# Mutating a minibinder against a thioesterase-like protein

The target is a thioesterase-like protein from Alphaproteobacteria. Its binding site joins a helical face, where acidic and hydrophobic side chains mix, to strands that carry a hydrophobic patch edged with positive charges.

Target sequence: MSIPGPFGRYESEVLPEWIDANDHMNLAYYTVLFDYATDALFDAIGIGRQYKDSTGNGTFVVETHNLYERELLLGDRVRVSTQILGMDGKRLHLAHEMFMVASGQRAATQELMYLHVNLRARRVVPFPDGIRERVAAAAAAHAGLPRPDWAGRRIAMPG

The starting binder has 78 residues and three helices: NPSGLSDEQEQEAADRYIRSMDLVRKIHAEVAENPGLTQKQFKARAEKKLAARVRPEDPPVASVLLLLAVARYFKANR

Modelled complex:
Amino acid sequence: MSIPGPFGRYESEVLPEWIDANDHMNLAYYTVLFDYATDALFDAIGIGRQYKDSTGNGTFVVETHNLYERELLLGDRVRVSTQILGMDGKRLHLAHEMFMVASGQRAATQELMYLHVNLRARRVVPFPDGIRERVAAAAAAHAGLPRPDWAGRRIAMPG
Amino acid sequence: NPSGLSDEQEQEAADRYIRSMDLVRKIHAEVAENPGLTQKQFKARAEKKLAARVRPEDPPVASVLLLLAVARYFKANR
């Protein structure tokens, strides 16, 4: 069973608690919304909350790169589109894009790498075979998508 | 893998991250003993407890993990 690519099941509204003194969404809450989008994907793949509760395995993010392209205001609705960029026996590479629902404009992007871990042992461990197959099937469903042109960027001075 | 961590570096990173998750979980549970807090009040109390417990060798990710835990708690209870 494949996960449609890009995966787009997450939508949210900017809440009052997320607004800073300048009446814009605080930068840190972009990360919160992206994390919720990851939860939605992981639940669909079968490596989300129920997997963690039943197996003691989870994931952690080892590297992120964010771009903040547009401000978000109280009450704005956003949706997050997620593309699996790749995987191996212990890693999952994701690209998220956050879009303003009303205008269709992109507000932010996030590229990140997850490692699979056993939480009790506090060790990186391979995906179990059945789980690896589910993750690989999801990645394969996304393999025909063009790679986002913003992925793989490195922060550097211009010129 | 041009910027990949060695297996040893990955294991060290996982250990530090999970220890940070455990610290955040403990702090969250302590603050949650206080019913009726707004999200901002809860976050402020939790941040104060975290600041009192972090050491120079602790990874900075704990603050991000705390933010996520508080946000999830209030999302689930809205």

All structures and effects on binding described here are computed, not measured. Each mutant is made from and compared with the reference, the best design so far, which at first is the starting binder.

## 1. A14S/D22T/Q39I/L67T

Binder Ala14 rests on target Phe60, Asp22 grazes target Arg122, Gln39 meets target Glu17, and Leu67 nestles among target Ala28, Tyr29 and Val32. What happens when all four change?

Predicted binding is far weaker, and no reliable pose emerges. Polar hydroxyls at positions 14 and 67 may suit those hydrophobic surfaces poorly, though no mutation is isolated.

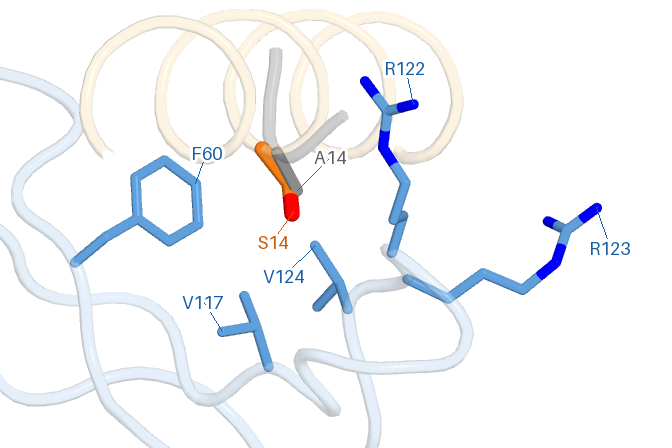
A14S near target Phe60 and Val117, with the old side chain gray, the new one orange and target residues blue. The close-ups each come from a single predicted structure, whose polar contacts are dashed; only those that persist from model to model count as bonds in the text.

## 2. A14K/L67I

Can lysine replace helix 1's Ala14 against target Phe60, while isoleucine replaces helix 3's Leu67 against target Ala28, Tyr29 and Val32?

This mutant ranks far worse and cannot be placed with confidence. Both mutants at position 14 hint that it needs something small and nonpolar, but both also put a β-branched residue at 67, which could equally be responsible.

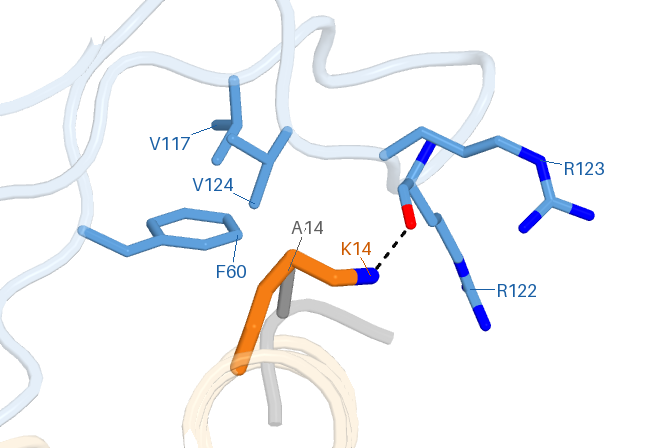
A14K beside target Phe60 and Val117.

## 3. E10F/Y17F/K43S/L68K

Binder Glu10 forms salt bridges with target Lys90 and Arg91, Tyr17 lies on target Phe60, Lys43 skims target Tyr29, and Leu68 contacts target Val32 and Asp35. How does this set fare?

It is predicted to bind worse, and its placement is uncertain. Removing an acid from a basic patch and putting a charge beside a valine are both plausible costs.

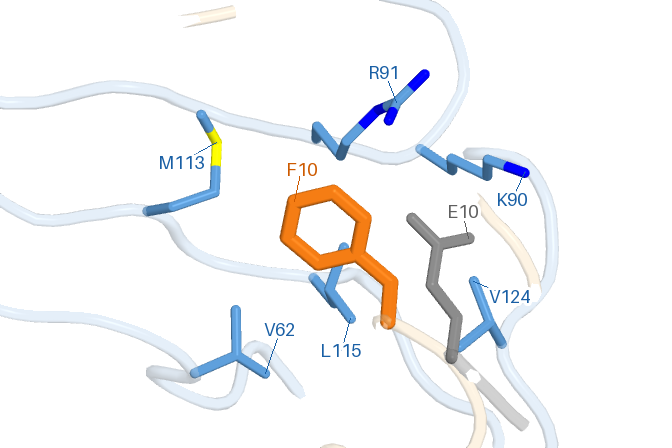
E10F with target Lys90, Arg91 and Leu115.

## 4. Q11Y/Y17I

In helix 1, Gln11 lies against target Arg123 and hydrogen-bonds to the backbone of target Val124, while Tyr17 contacts target Phe60. What follows from replacing both?

The mutant ranks lower. Binder Tyr11 finds no lasting partner. Target Phe60 now meets binder Ile17 and Met21 but loses binder Ala13 and Ala14, suggesting that the helix shifts, perhaps for want of the glutamine's hydrogen bond.

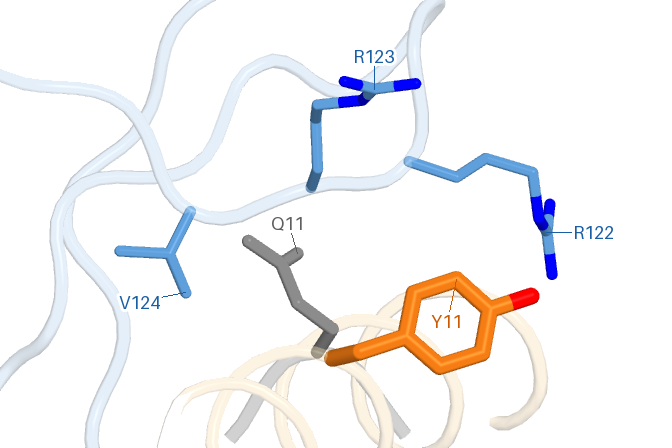
Q11Y alongside target Arg122, Arg123 and Val124.

## 5. K40R

Lys40, in binder helix 2, only brushes target Pro16 and Glu17. Does arginine make a difference?

Predicted binding is about the same, so the reference stays. The arginine hydrogen-bonds to the backbone of target Pro16, which apparently adds little by itself.

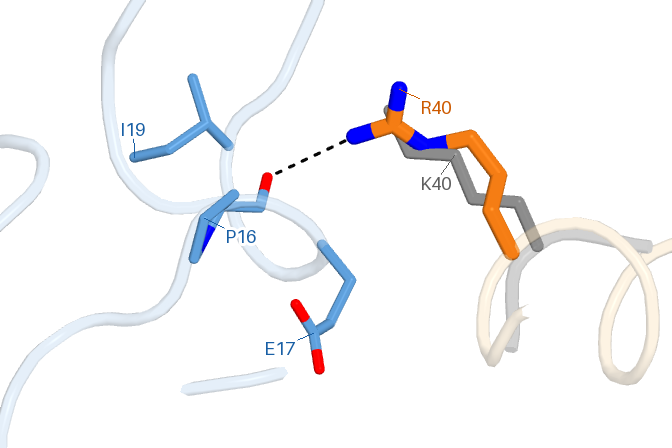
K40R near target Pro16, Glu17 and Ile19.

## 6. Q11W/R19P/Q39H/R72Y

Binder Gln11 bonds to target Val124's backbone, Arg19 sits against the like-charged target Arg122, Gln39 touches target Glu17, and Arg72 pairs with target Asp35 and Asp39. What do these mutations do together?

They are expected to reduce affinity greatly, and they leave no dependable pose. Proline probably disrupts helix 1, and tyrosine cannot form arginine's salt bridges, but the effects cannot be separated.

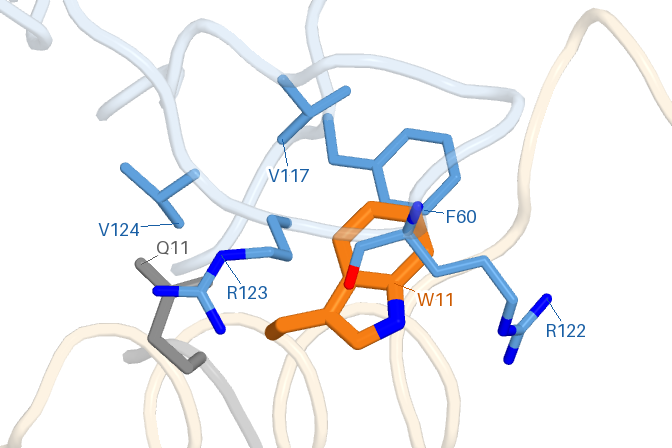
Q11W with target Arg122, Arg123 and Val124.

## 7. I18F

Ile18, in binder helix 1, sits against target Val117, Leu119 and Arg122. How does an aromatic ring do here?

Predicted binding is stronger, and I18F joins the reference. Binder Phe18 keeps those partners, and its backbone hydrogen-bonds to target Arg122. That arginine loses its salt bridge to binder Asp15 and now lies near binder Arg25 instead of Arg19. The larger ring probably covers the hydrophobic patch more fully.

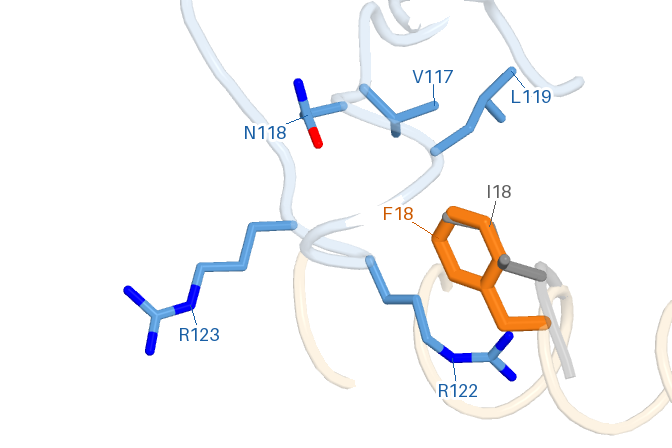
I18F among target Val117, Leu119 and Arg122.

## 8. Q11V/F18L/K40D/R78A

Binder Gln11 now bonds to the backbone of target Arg122 and Val124, and Phe18 covers target Val117 and Leu119. Binder Lys40 contacts target Glu17, which binder Arg78 just reaches. Where does this mutant rank?

It ranks far lower, with no trustworthy pose. Valine cannot make side-chain hydrogen bonds, leucine offers less surface, and aspartate may repel target Glu17; any of these could contribute.

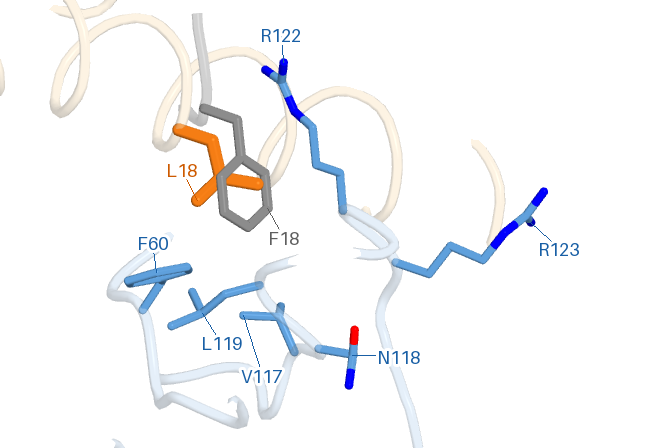
F18L near target Val117, Leu119 and Arg122.

## 9. S3T/K40R/K43L/A71S

Binder Ser3 grazes target Glu63 and Arg91, Lys40 meets target Glu17, Lys43 skims target Tyr29, and Ala71 rests on target Val32. What comes of changing them together?

The mutant ranks better, and all four mutations carry forward. Binder Arg40 hydrogen-bonds to the backbone of target Pro16 and Ile19, and binder Ser71's backbone bonds to target Tyr36. The binder's Thr3 has no steady contact, and its Leu43 remains marginal. The hydrogen bonds may help, but K40R alone is neutral, so the credit belongs to the set.

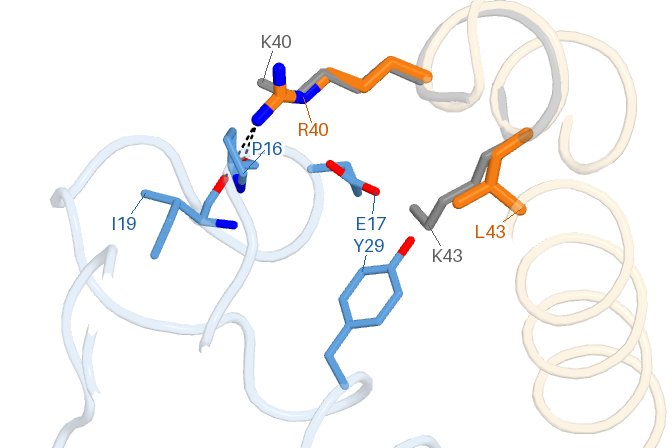
K40R and K43L with target Pro16, Glu17, Ile19 and Tyr29.

## 10. P2A/A76E

Neither Pro2, in the binder's opening loop, nor Ala76, in its helix 3, steadily touches the target. Does mutating them matter?

The ranking hardly moves, and neither mutation is kept. Binder Ala2 grazes target Met113, and Glu76 forms a salt bridge with target Arg49. Competition from water may make that bridge worth little.

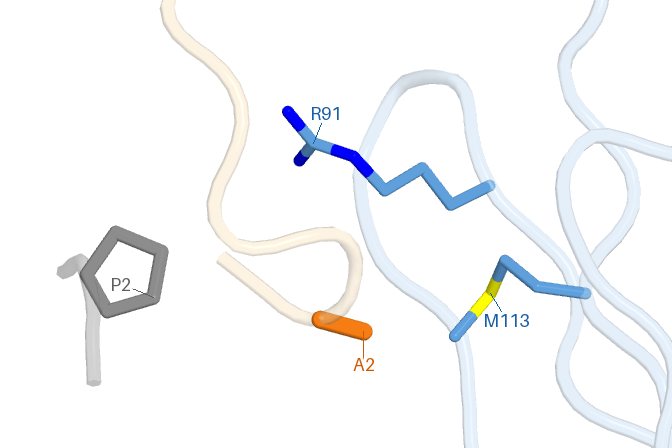
P2A near target Arg91 and Met113, with the old binder laid onto the new pose.

## 11. N1G/A52E

The binder's terminal Asn1 and helix 2's Ala52 also lack lasting target contacts. What do glycine and glutamate bring?

Expected affinity is essentially unchanged, and the reference stands. Neither new residue engages the target, which probably explains the result.

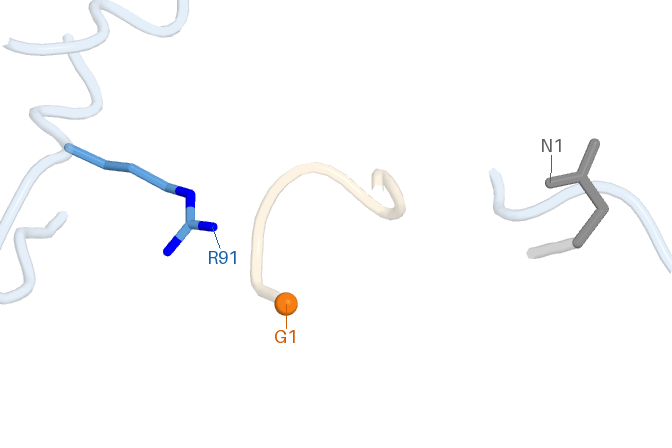
N1G near target Arg91, with the old binder superimposed on the new pose.

## 12. E10A/R40K/L67K/L68P

Binder Glu10 pairs with target Lys90 and Arg91, Arg40 bonds to target Pro16 and Ile19, and Leu67 and Leu68 both press on target Val32. How does the interface respond?

The mutant is predicted to bind far worse. The salt bridges at position 10 and hydrogen bonds at 40 vanish. Binder Lys67 keeps only target Ala28, and Pro68 only target Val32. Contacts with target Phe60 and Tyr36 also thin out, suggesting a wider shift, perhaps because proline distorts helix 3.

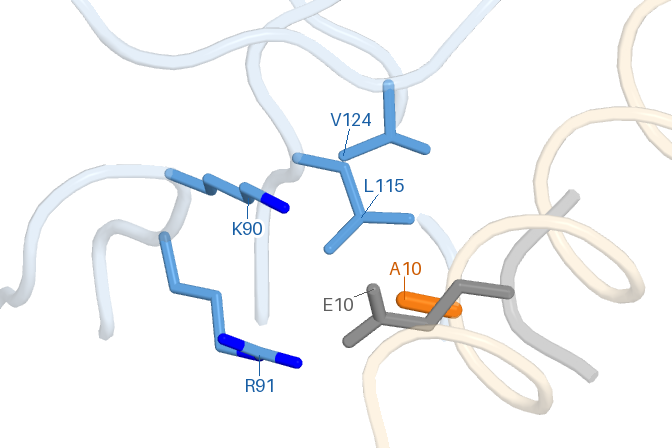
E10A facing target Lys90, Arg91 and Leu115.

## 13. Q39H/Q41E/S71A/A76E

Binder Gln39 contacts target Glu17, and Ser71's backbone bonds to target Tyr36, while binder Gln41 and Ala76 have no steady partners. What is the net effect?

The mutant ranks level with the reference and is not adopted. Binder His39 adds a hydrogen bond to target Tyr29, and Glu76 again pairs with target Arg49. Binder Ala71 touches target Val32 and keeps the backbone bond, so the serine hydroxyl appears dispensable.

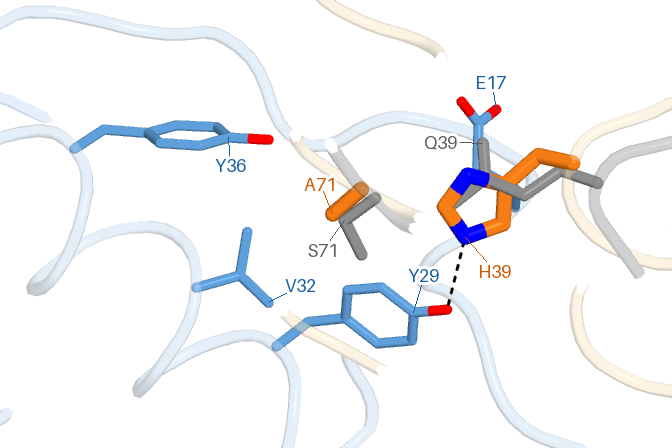
S71A and Q39H with target Glu17, Tyr29, Val32 and Tyr36.

## 14. H28V/N77R

His28 in binder helix 1 and Asn77 in helix 3 make no persistent target contact. How do valine and arginine compare?

Predicted binding stays much the same, as does the lack of contact, so these positions seem to lie outside the interface. The reference is unchanged.

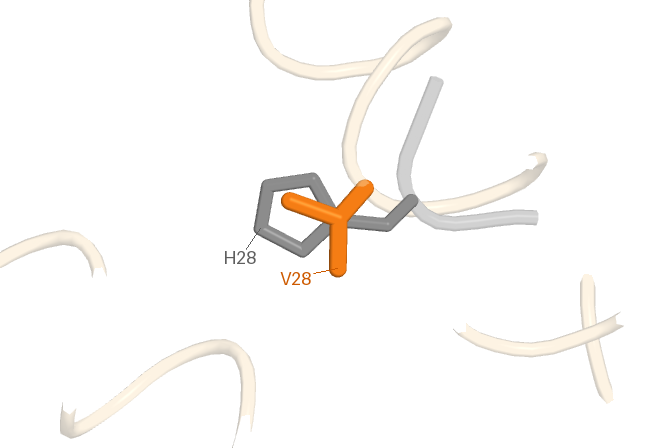
H28V, with no target residue close enough to draw.

## 15. R40K/L68M/R72L/K75E

Binder Arg40 bonds to target Pro16 and Ile19. Along helix 3, Leu68 meets target Val32 and Asp35, Arg72 pairs with target Asp35 and Asp39, and Lys75 lies on target Tyr36. What results?

These mutations are expected to reduce affinity. Binder Met68 keeps leucine's partners, but Lys40, Leu72 and Glu75 all disengage, and the backbone bonds from binder Phe18 and Ser71 disappear. Helix 3 probably needs positive charge opposite the target's aspartates, though the loss at position 40 may contribute.

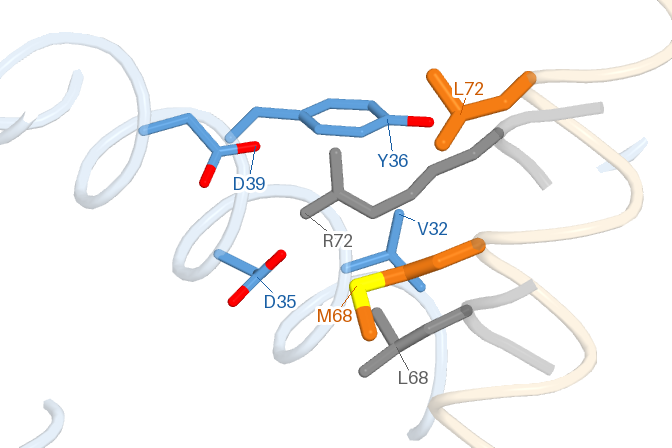
L68M and R72L opposite target Val32, Asp35, Tyr36 and Asp39.

## 16. V64T

Val64, in binder helix 3, lightly touches target Thr31. What does a similarly shaped polar residue do?

It ranks about the same and is not kept. Threonine makes the same faint contact, suggesting that this edge position tolerates a hydroxyl.

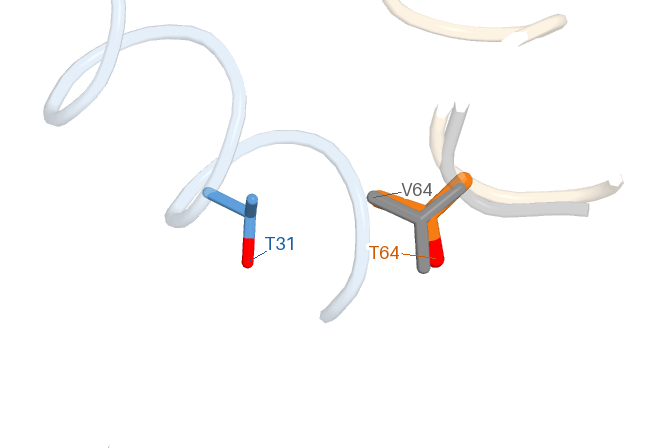
V64T beside target Thr31.

## 17. P2A/S20N

Binder Pro2 and helix 1's Ser20 have no lasting target partners. How does this pairing fare?

It ranks higher and becomes the reference. Binder Ala2 settles against target Met113, Asn20 makes no steady contact, and Phe18 loses its backbone bond to target Arg122. The new packing may help, but P2A gives no gain alongside A76E, so the contacts do not fully explain the result.

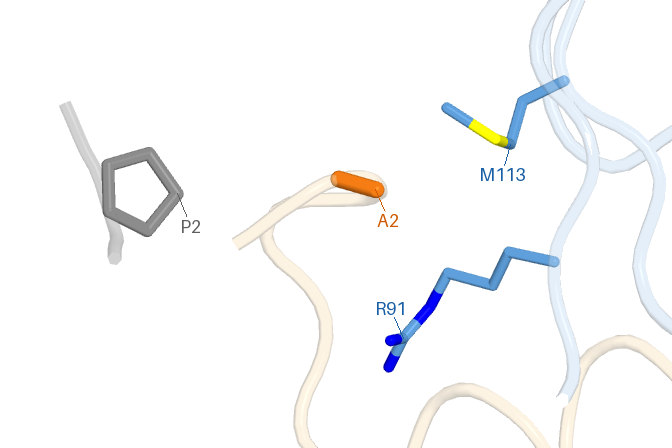
P2A by target Arg91 and Met113, with the old binder overlaid on the new pose.

## 18. F18I/V64R

Binder Phe18 covers target Val117, Leu119 and Arg122, while Val64 grazes target Thr31. What happens when isoleucine returns at 18 and arginine arrives at 64?

Predicted binding is far weaker, with no well-defined pose. Undoing I18F probably costs packing, and a long, charged arginine may not fit where valine and threonine do.

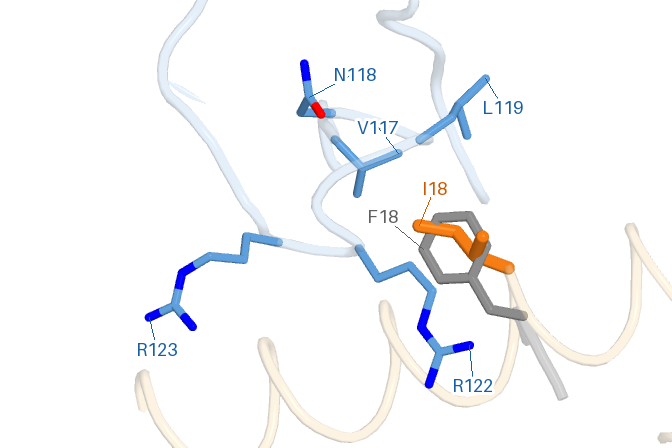
F18I with target Val117, Leu119 and Arg122.

## What this target wants from a binder

The best design is mutant 17, which carries P2A/S3T/I18F/S20N/K40R/K43L/A71S. It ranks far better than the start, and its interface is modelled with confidence.

Its sequence is: NATGLSDEQEQEAADRYFRNMDLVRKIHAEVAENPGLTQRQFLARAEKKLAARVRPEDPPVASVLLLLAVSRYFKANR

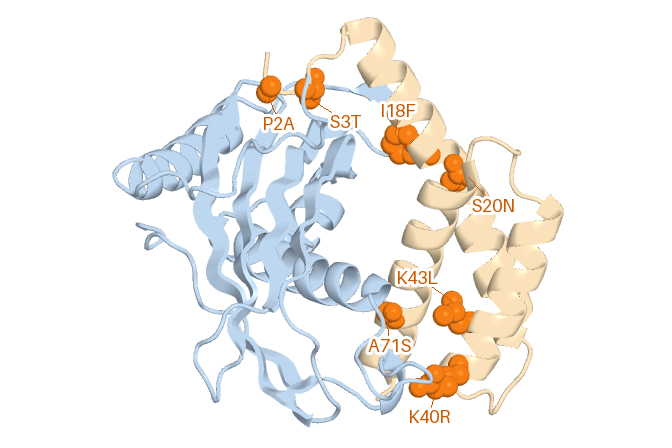
The final complex, with the target pale blue, the binder pale orange and side chains that differ from the start as orange spheres.

Along the target's strands, the predictions favor an aromatic ring at binder position 18, over target Val117 and Leu119. This is the only gain traced to a single mutation. Evidence from combined mutations supports an acid at 10 for target Lys90 and Arg91, glutamine at 11 to hydrogen-bond to the target backbone, and a small nonpolar residue at 14, which joins binder Ala13 and Tyr17 around target Phe60.

On the helical face, the predictions favor hydrophobic leucines at binder positions 67 and 68 around target Val32, arginine at 72 for target Asp35 and Asp39, and lysine at 75 against target Tyr36. Arginine at 40 and alanine at 2 add peripheral contacts, though each accompanies a gain only in combination.

The lower-ranked mutants suggest avoiding proline within the interface helices, polar or charged residues at the central hydrophobic contacts, and the removal of charges that complement the target's. An extra hydrogen bond or salt bridge at the rim does not by itself ensure stronger predicted binding.